# Sequence changes in a minibinder against FliT

The target was the flagellar protein FliT from Gammaproteobacteria.

Target sequence: MADTRHQLLDEALALTERMARLGDGDDWQAVIELEPQRRQLLQRAFATQLPVDEIMAERVRTILDLDKHLMALTVAARDRIAGDISRSSKGRAAANAYRAAGA

Starting binder sequence: MRLRRRIERLKREVDRLSGRDPERFMRVAREIIDLLEEAEEEGDEEIREEAEELLRRVLSRPEGVPPRDFILRILRDILRGR

All structures and outcomes here were predicted computationally, and none was tested by experiment.

## Candidate 1: Arg24 to Glu

Arg24, in binder helix 2, had no steady contact with FliT. After its change to Glu, the binder was predicted to hold on far more loosely than the starting design, which remained the parent sequence. No reliable bound structure emerged. The charge reversal may have disturbed the binder itself, but the contacts offered no explanation.

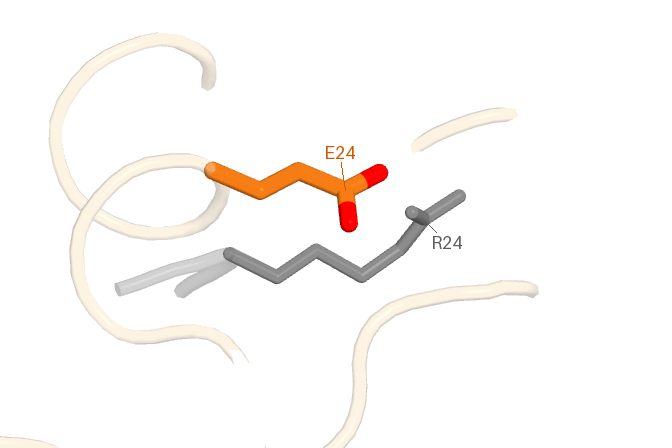
Arg24 to Glu, with the old side chain gray and the new one orange; target residues, blue in close-ups, are too distant to appear here. Each close-up shows one of several predicted models, with close polar atoms joined by dashes; the text follows the consensus of the predictions, so the two can differ.

## Candidate 2: Val65 to Arg

Val65, in a binder loop, grazed target Arg38, Leu42 and Asp67. With Arg there, predicted binding deteriorated sharply, and the change was dropped. The binder could not be placed on FliT with confidence, possibly because the added positive charge was repelled by target Arg38 and Arg39.

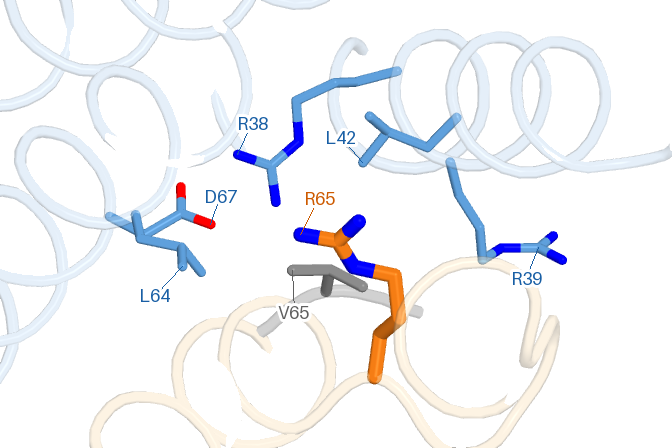
Val65 to Arg, laid onto the earlier design's pose beside target Arg38, Arg39, Leu42 and Asp67.

## Candidate 3: Glu40 to Arg and Val65 to Gln

Glu40, in binder helix 2, had no lasting target contact, while loop residue Val65 lay at the edge of target Arg38, Leu42 and Asp67. With Arg40 and Gln65, the binder was predicted to grip FliT better, and both changes entered the parent sequence.

Arg40 hydrogen-bonded to the backbone of target Val52 and lay against Asp53 and Glu54, an acidic stretch that plausibly suited a positive side chain. Uncharged Gln65 rested on target Arg39, which also gained a hydrogen bond with the backbone of binder Pro62. Neither change could be credited alone.

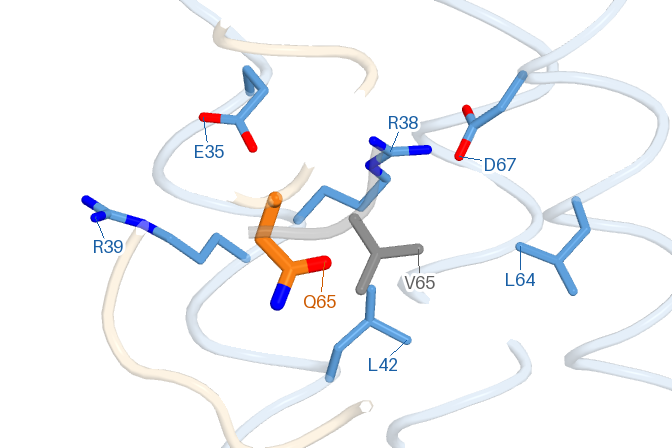
Val65 to Gln, with target Glu35, Arg38, Arg39 and Leu42.

## Candidate 4: Glu52 to Ser

Glu52, in binder helix 3, sat against target Pro51 and Val52 and hydrogen-bonded to the latter's backbone. After the change to Ser, the binder was expected to hold on more tightly than the parent sequence, and Ser52 was kept.

Serine preserved the backbone bond without the packing. Binder Arg40 traded its own backbone bond for a salt bridge with target Glu54, while binder Pro62 lost its bond to target Arg39. Removing a negative charge near target Asp53 and Glu54 may have helped.

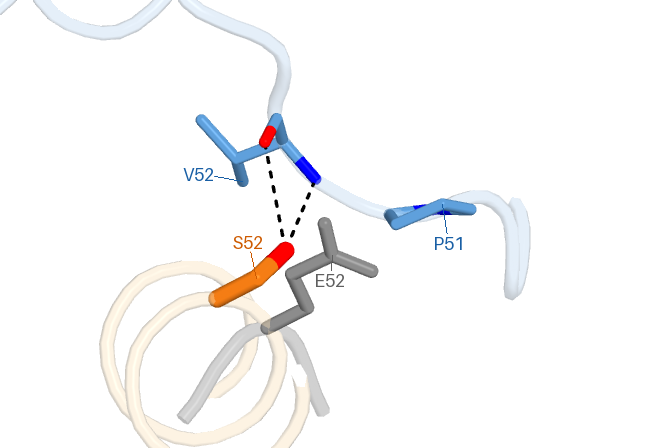
Glu52 to Ser, with target Pro51 and Val52.

## Candidate 5: Ile33 to Val

Ile33, in binder helix 2, rested on target Val60 and Arg61. On shortening it to Val, computed binding held steady, and the parent sequence kept Ile. Valine reached the same residues plus target Ala57, and the binder loop gained backbone hydrogen bonds to target Gln43 and Arg39. A slightly smaller branched hydrophobic residue apparently served equally well.

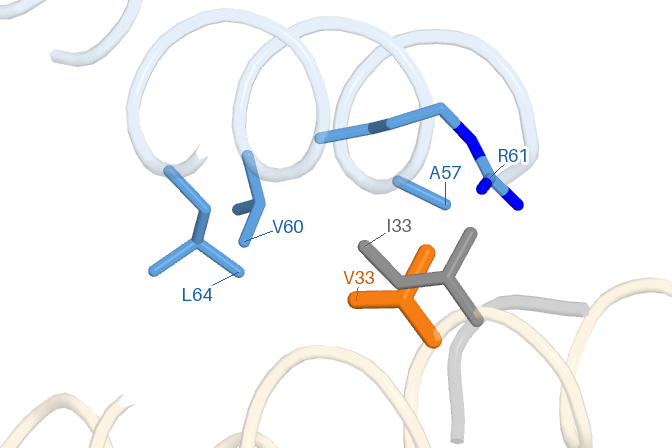
Ile33 to Val, with target Ala57, Val60, Arg61 and Leu64.

## Candidate 6: Leu55 to Tyr and Gly64 to Glu

Leu55, in binder helix 3, only brushed target Val52, and binder loop residue Gly64 had no steady partner. With Tyr55 and Glu64, the predicted grip was far worse, and both were discarded. No dependable complex was obtained. The tyrosine ring might have crowded the interface, or losing glycine might have strained the loop, but the effects could not be separated.

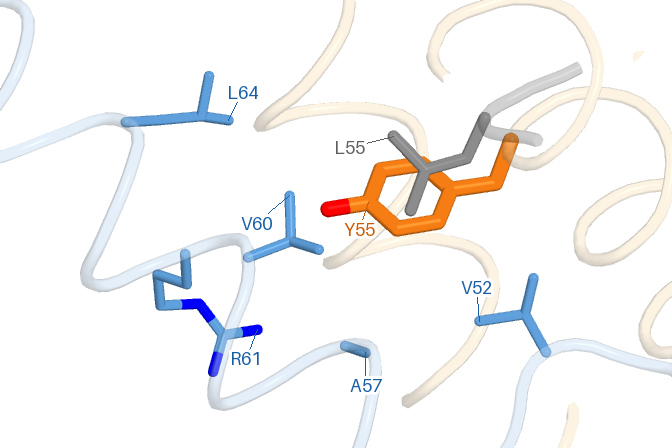
Leu55 to Tyr, with target Val52, Ala57, Val60 and Arg61.

## Candidate 7: Ile78 to Ala

Ile78, in binder helix 4, lay against target Ala77, Arg78 and Ile81. After the change to Ala, the modelled binder held on about as tightly as the parent sequence, which stayed unchanged. Alanine touched target Arg78 and Ala82, and binder Leu75 picked up target Ile81, while binder Ile71 left target Leu70. Repositioning of the helix may have offset the smaller side chain.

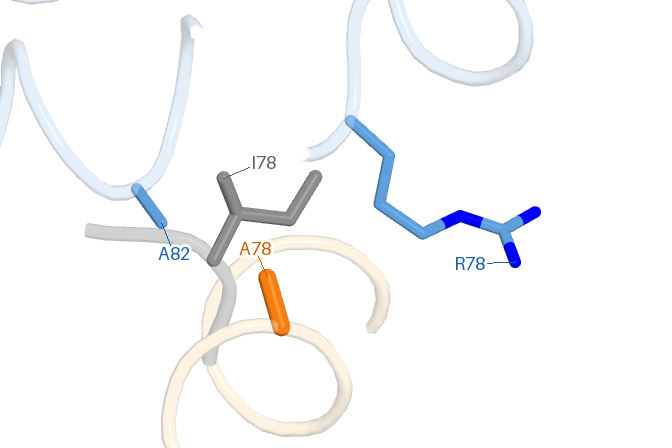
Ile78 to Ala, with the old binder laid onto the new pose beside target Arg78 and Ala82.

## Candidate 8: Ile71 to His

Ile71, in binder helix 4, packed against target Leu70, Met71 and Thr74. With His substituted, predicted binding deteriorated, so Ile stayed. Histidine made only glancing contact with target Met71 and Thr74. Binder Arg68 also lost its salt bridge to target Glu35, and binder Phe70 parted from target Val75. A flat, polar ring probably fitted this largely hydrophobic patch less well.

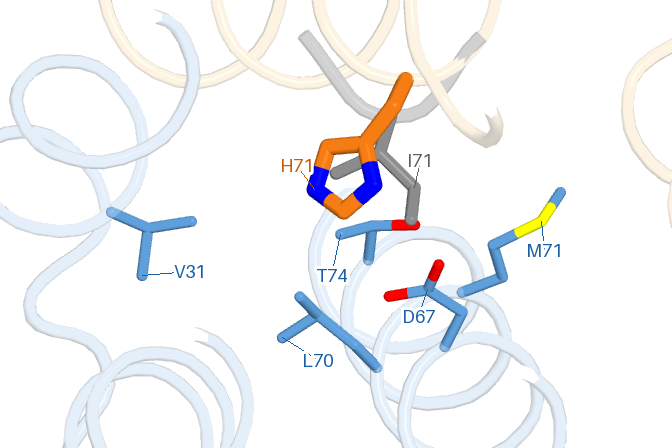
Ile71 to His, with target Asp67, Leu70, Met71 and Thr74.

## Candidate 9: Leu75 to Ala

Leu75, in binder helix 4, contacted target Trp28, Val31, Ile32 and Thr74. With Ala in its place, the binder was predicted to grip better, and this became the parent sequence.

Alanine retained only target Trp28 and Ile32, but binder Arg68 now reached target Leu42, and binder Ile71 reached target Asp67. The smaller side chain may have let the helix settle more comfortably against FliT. The gain came despite binder Glu37 approaching the like charge of target Glu58.

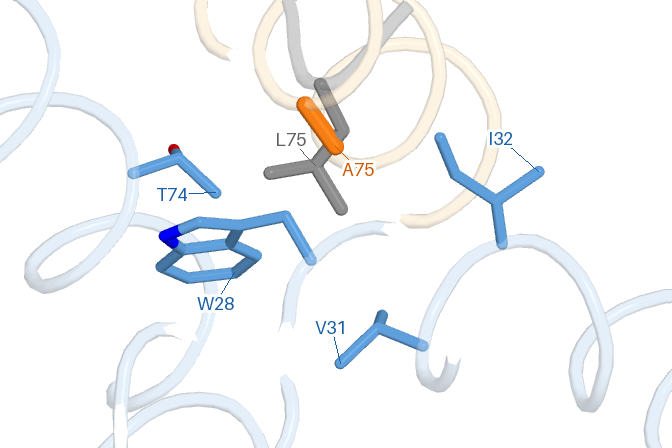
Leu75 to Ala, with target Trp28, Val31, Ile32 and Thr74.

## Candidate 10: Ser52 to Asp

Ser52, in binder helix 3, hydrogen-bonded to the backbone of target Val52. After the change to Asp, the binder was expected to hold on more loosely, and Ser was retained. Aspartate kept the bond and added packing against target Pro51 and Val52, much as glutamate had. Both acidic residues thus fared worse than serine despite touching more, suggesting that negative charge was unwelcome here.

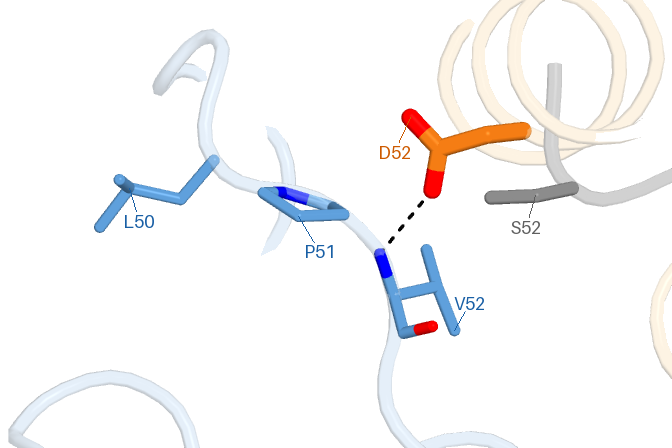
Ser52 to Asp, with target Leu50, Pro51 and Val52.

## Candidate 11: Met26 to Glu, Gly43 to Asp and Gly64 to Arg

Met26, in binder helix 2, leaned on target Lys68 and Met71, whereas binder loop residues Gly43 and Gly64 had no steady target contacts. With Glu26, Asp43 and Arg64, computed binding held level with the parent sequence, and none was adopted.

Glu26 merely skimmed target Leu64, and neither loop residue engaged FliT. New contacts may have compensated: binder Ala29 met target Leu64, binder Pro67 met target Met71, and binder Asp69 formed a salt bridge with target Arg39.

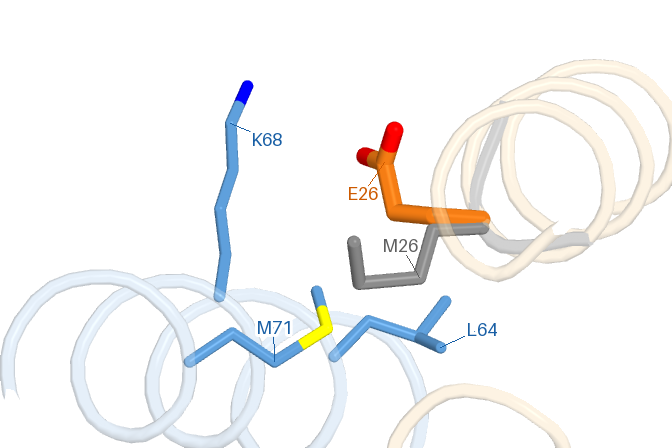
Met26 to Glu, with target Leu64, Lys68 and Met71.

## Candidate 12: Ile78 to Gln and Leu79 to Ala

In binder helix 4, Ile78 now touched target Trp28, Thr74, Ala77, Arg78 and Ile81, and Leu79 covered target Trp28 and Gln29. With Gln78 and Ala79, the modelled grip was much worse, and the pair was set aside.

Gln78 hydrogen-bonded to target Trp28 and still met Ala77 and Ile81, but Ala79 scarcely reached target Gln29 and lost Trp28. Reduced hydrophobic cover around that tryptophan was a plausible cause, though neither change was tested alone.

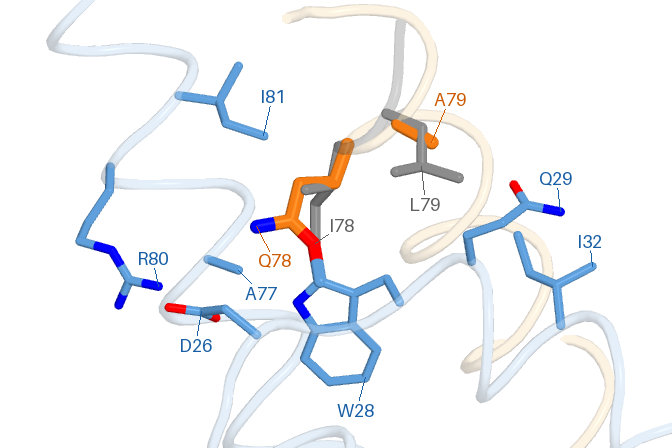
Ile78 to Gln and Leu79 to Ala, with target Trp28, Gln29, Ala77 and Ile81.

## Candidate 13: Leu79 to Val

Binder Leu79 lay on target Trp28 and Gln29. After its change to Val, the binder was predicted to hold on about as tightly as before, and the parent sequence kept Leu. Valine maintained the same contacts, so a shorter branched side chain seemed sufficient at this end of helix 4.

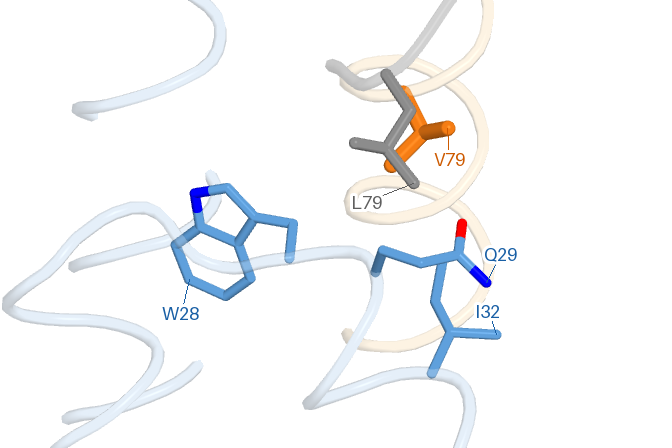
Leu79 to Val, with target Trp28, Gln29 and Ile32.

## Candidate 14: Ser52 to Tyr, Leu59 to Phe and Ile78 to Tyr

In binder helix 3, Ser52 bonded to the backbone of target Val52, and Leu59 sat against target Phe46 and Val60. Binder Ile78 spanned target Trp28, Thr74, Ala77, Arg78 and Ile81. With Tyr52, Phe59 and Tyr78, predicted binding deteriorated greatly, and none was carried forward.

Tyr52 lay along target Val52, Asp53 and Glu54 without the backbone bond. Phe59 added target Leu64, while Tyr78 lost target Thr74 and Arg78. The missing hydrogen bond or the combined aromatic bulk could have been responsible.

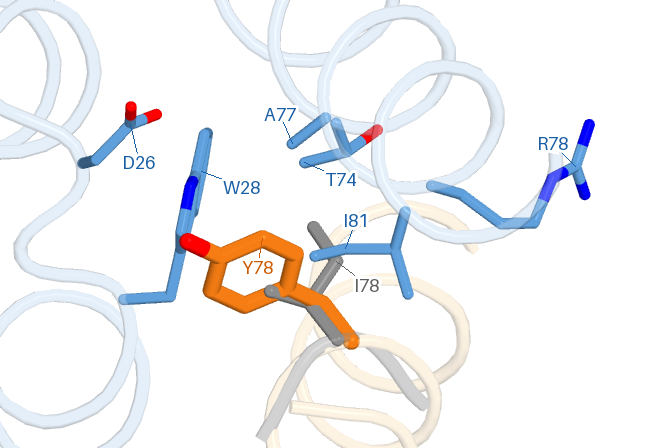
Ile78 to Tyr, with target Trp28, Thr74, Ala77, Arg78 and Ile81.

## Candidate 15: Ile74 to His

Ile74, in binder helix 4, rested against target Thr74 and Arg78. With His there, the computed grip was about the same, and the parent sequence stood. Histidine kept those contacts and added a hydrogen bond to target Arg78. These polar neighbors probably accommodated the ring better than the patch around binder position 71 had, although the extra bond brought no clear gain.

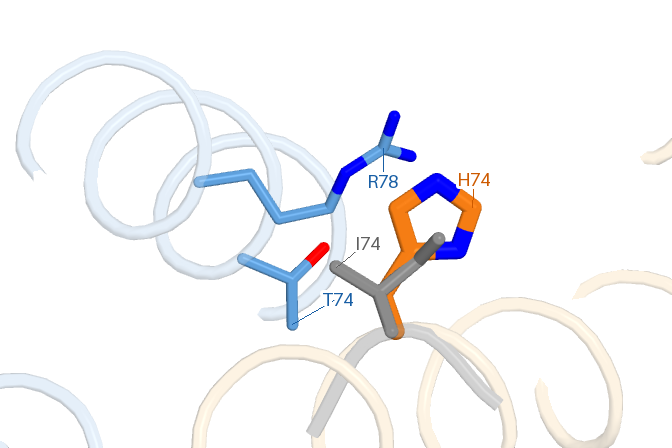
Ile74 to His, with target Thr74 and Arg78.

## Candidate 16: Ile33 to Trp

Ile33, in binder helix 2, now contacted target Ala57, Val60 and Arg61. After the change to Trp, the binder was predicted to hold on far more loosely, so Ile remained.

Tryptophan hydrogen-bonded to the backbone of target Ala57 and still touched Arg61, but lost Val60. Neighboring binder Asp34 also lost its salt bridge to target Arg61. Since Ile and Val had performed alike, the large ring was probably too bulky for this site.

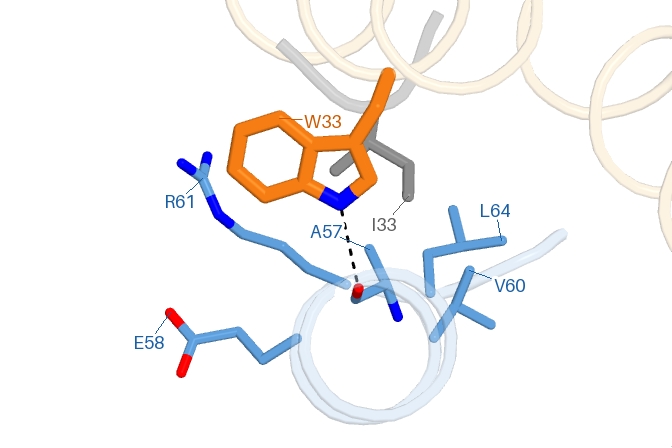
Ile33 to Trp, with target Ala57, Glu58, Val60 and Arg61.

## Candidate 17: Met26 to Leu, Arg30 to Leu and Arg56 to Gln

In binder helix 2, Met26 touched target Lys68 and Met71, and Arg30 formed a salt bridge with target Asp65 while lying near the like charge of target Arg61. Arg56, in binder helix 3, rested on target Phe46 and Gln49. With Leu26, Leu30 and Gln56, predicted binding improved over the parent sequence, and all three were kept.

Leu26 added target Leu64 to the methionine's contacts. Leu30 gave up the salt bridge and packed against target Arg61 and Leu64. Gln56 hydrogen-bonded to the backbone of target Phe46 and extended its packing to Leu50. Elsewhere, binder Glu53 and Pro67 met target Pro51 and Met71, respectively, and binder Asp69 paired with target Arg39. Better hydrophobic cover, less repulsion and the new backbone bond may all have contributed, but no single change was isolated.

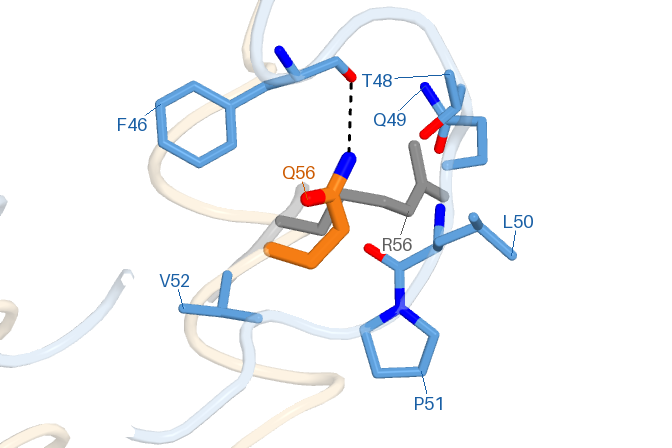
Arg56 to Gln, with target Phe46, Gln49, Leu50 and Pro51.

## The final design

Candidate 17 was the best design overall and was predicted to bind far better than the start. It carried Met26 to Leu, Arg30 to Leu, Glu40 to Arg, Glu52 to Ser, Arg56 to Gln, Val65 to Gln and Leu75 to Ala.

Final binder sequence: MRLRRRIERLKREVDRLSGRDPERFLRVALEIIDLLEEAREEGDEEIREEASELLQRVLSRPEGQPPRDFILRIARDILRGR

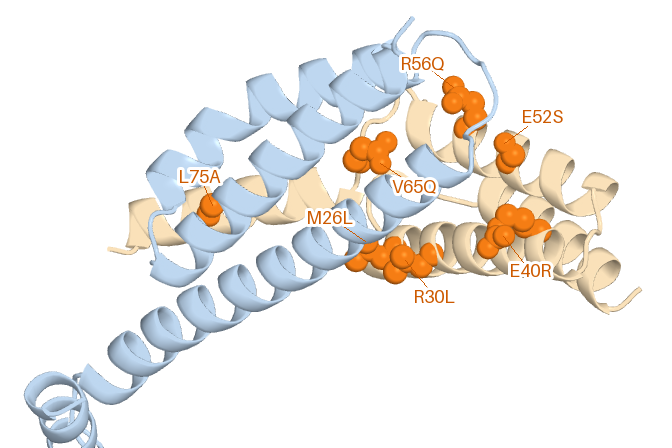
The whole final complex, with the target pale blue, the binder pale orange and the side chains that differ from the start as orange spheres.

## What the predictions favored against FliT

The predictions favored aliphatic side chains over FliT's hydrophobic surface. Binder Leu26, Leu30, Leu59 and Ile or Val at 33 together covered target Phe46, Val60, Leu64 and Met71. In binder helix 4, the preferred pattern was hydrophobic Ile71 against target Leu70 and Met71, small Ala75 against target Trp28 and Ile32, and Leu or Val at 79. Binder position 78 accepted Ile or, while Leu75 was still present, Ala. Position 74 accepted Ile or His.

Around this surface, the best design used neutral polar residues and complementary charges. Binder Ser52 and Gln56 hydrogen-bonded to the target backbone, and binder Gln65 had been introduced beside target Arg39. Binder Asp34 and Glu37 paired with target Arg61, binder Arg40 with target Glu54, and binder Asp69 with target Arg39. Of the retained changes, only Ser52 and Ala75 showed a predicted benefit on their own.

The predictions argued against Trp at binder position 33, acidic residues at 52, Arg at 65, His at 71 and, for unclear reasons, Glu at 24. They also disfavored three combinations: Tyr55 with Glu64, Gln78 with Ala79, and aromatic rings at 52, 59 and 78 together. Overall, they favored modest side chains matched to the local charge over extra bulk or an added hydrogen bond that came at the expense of packing.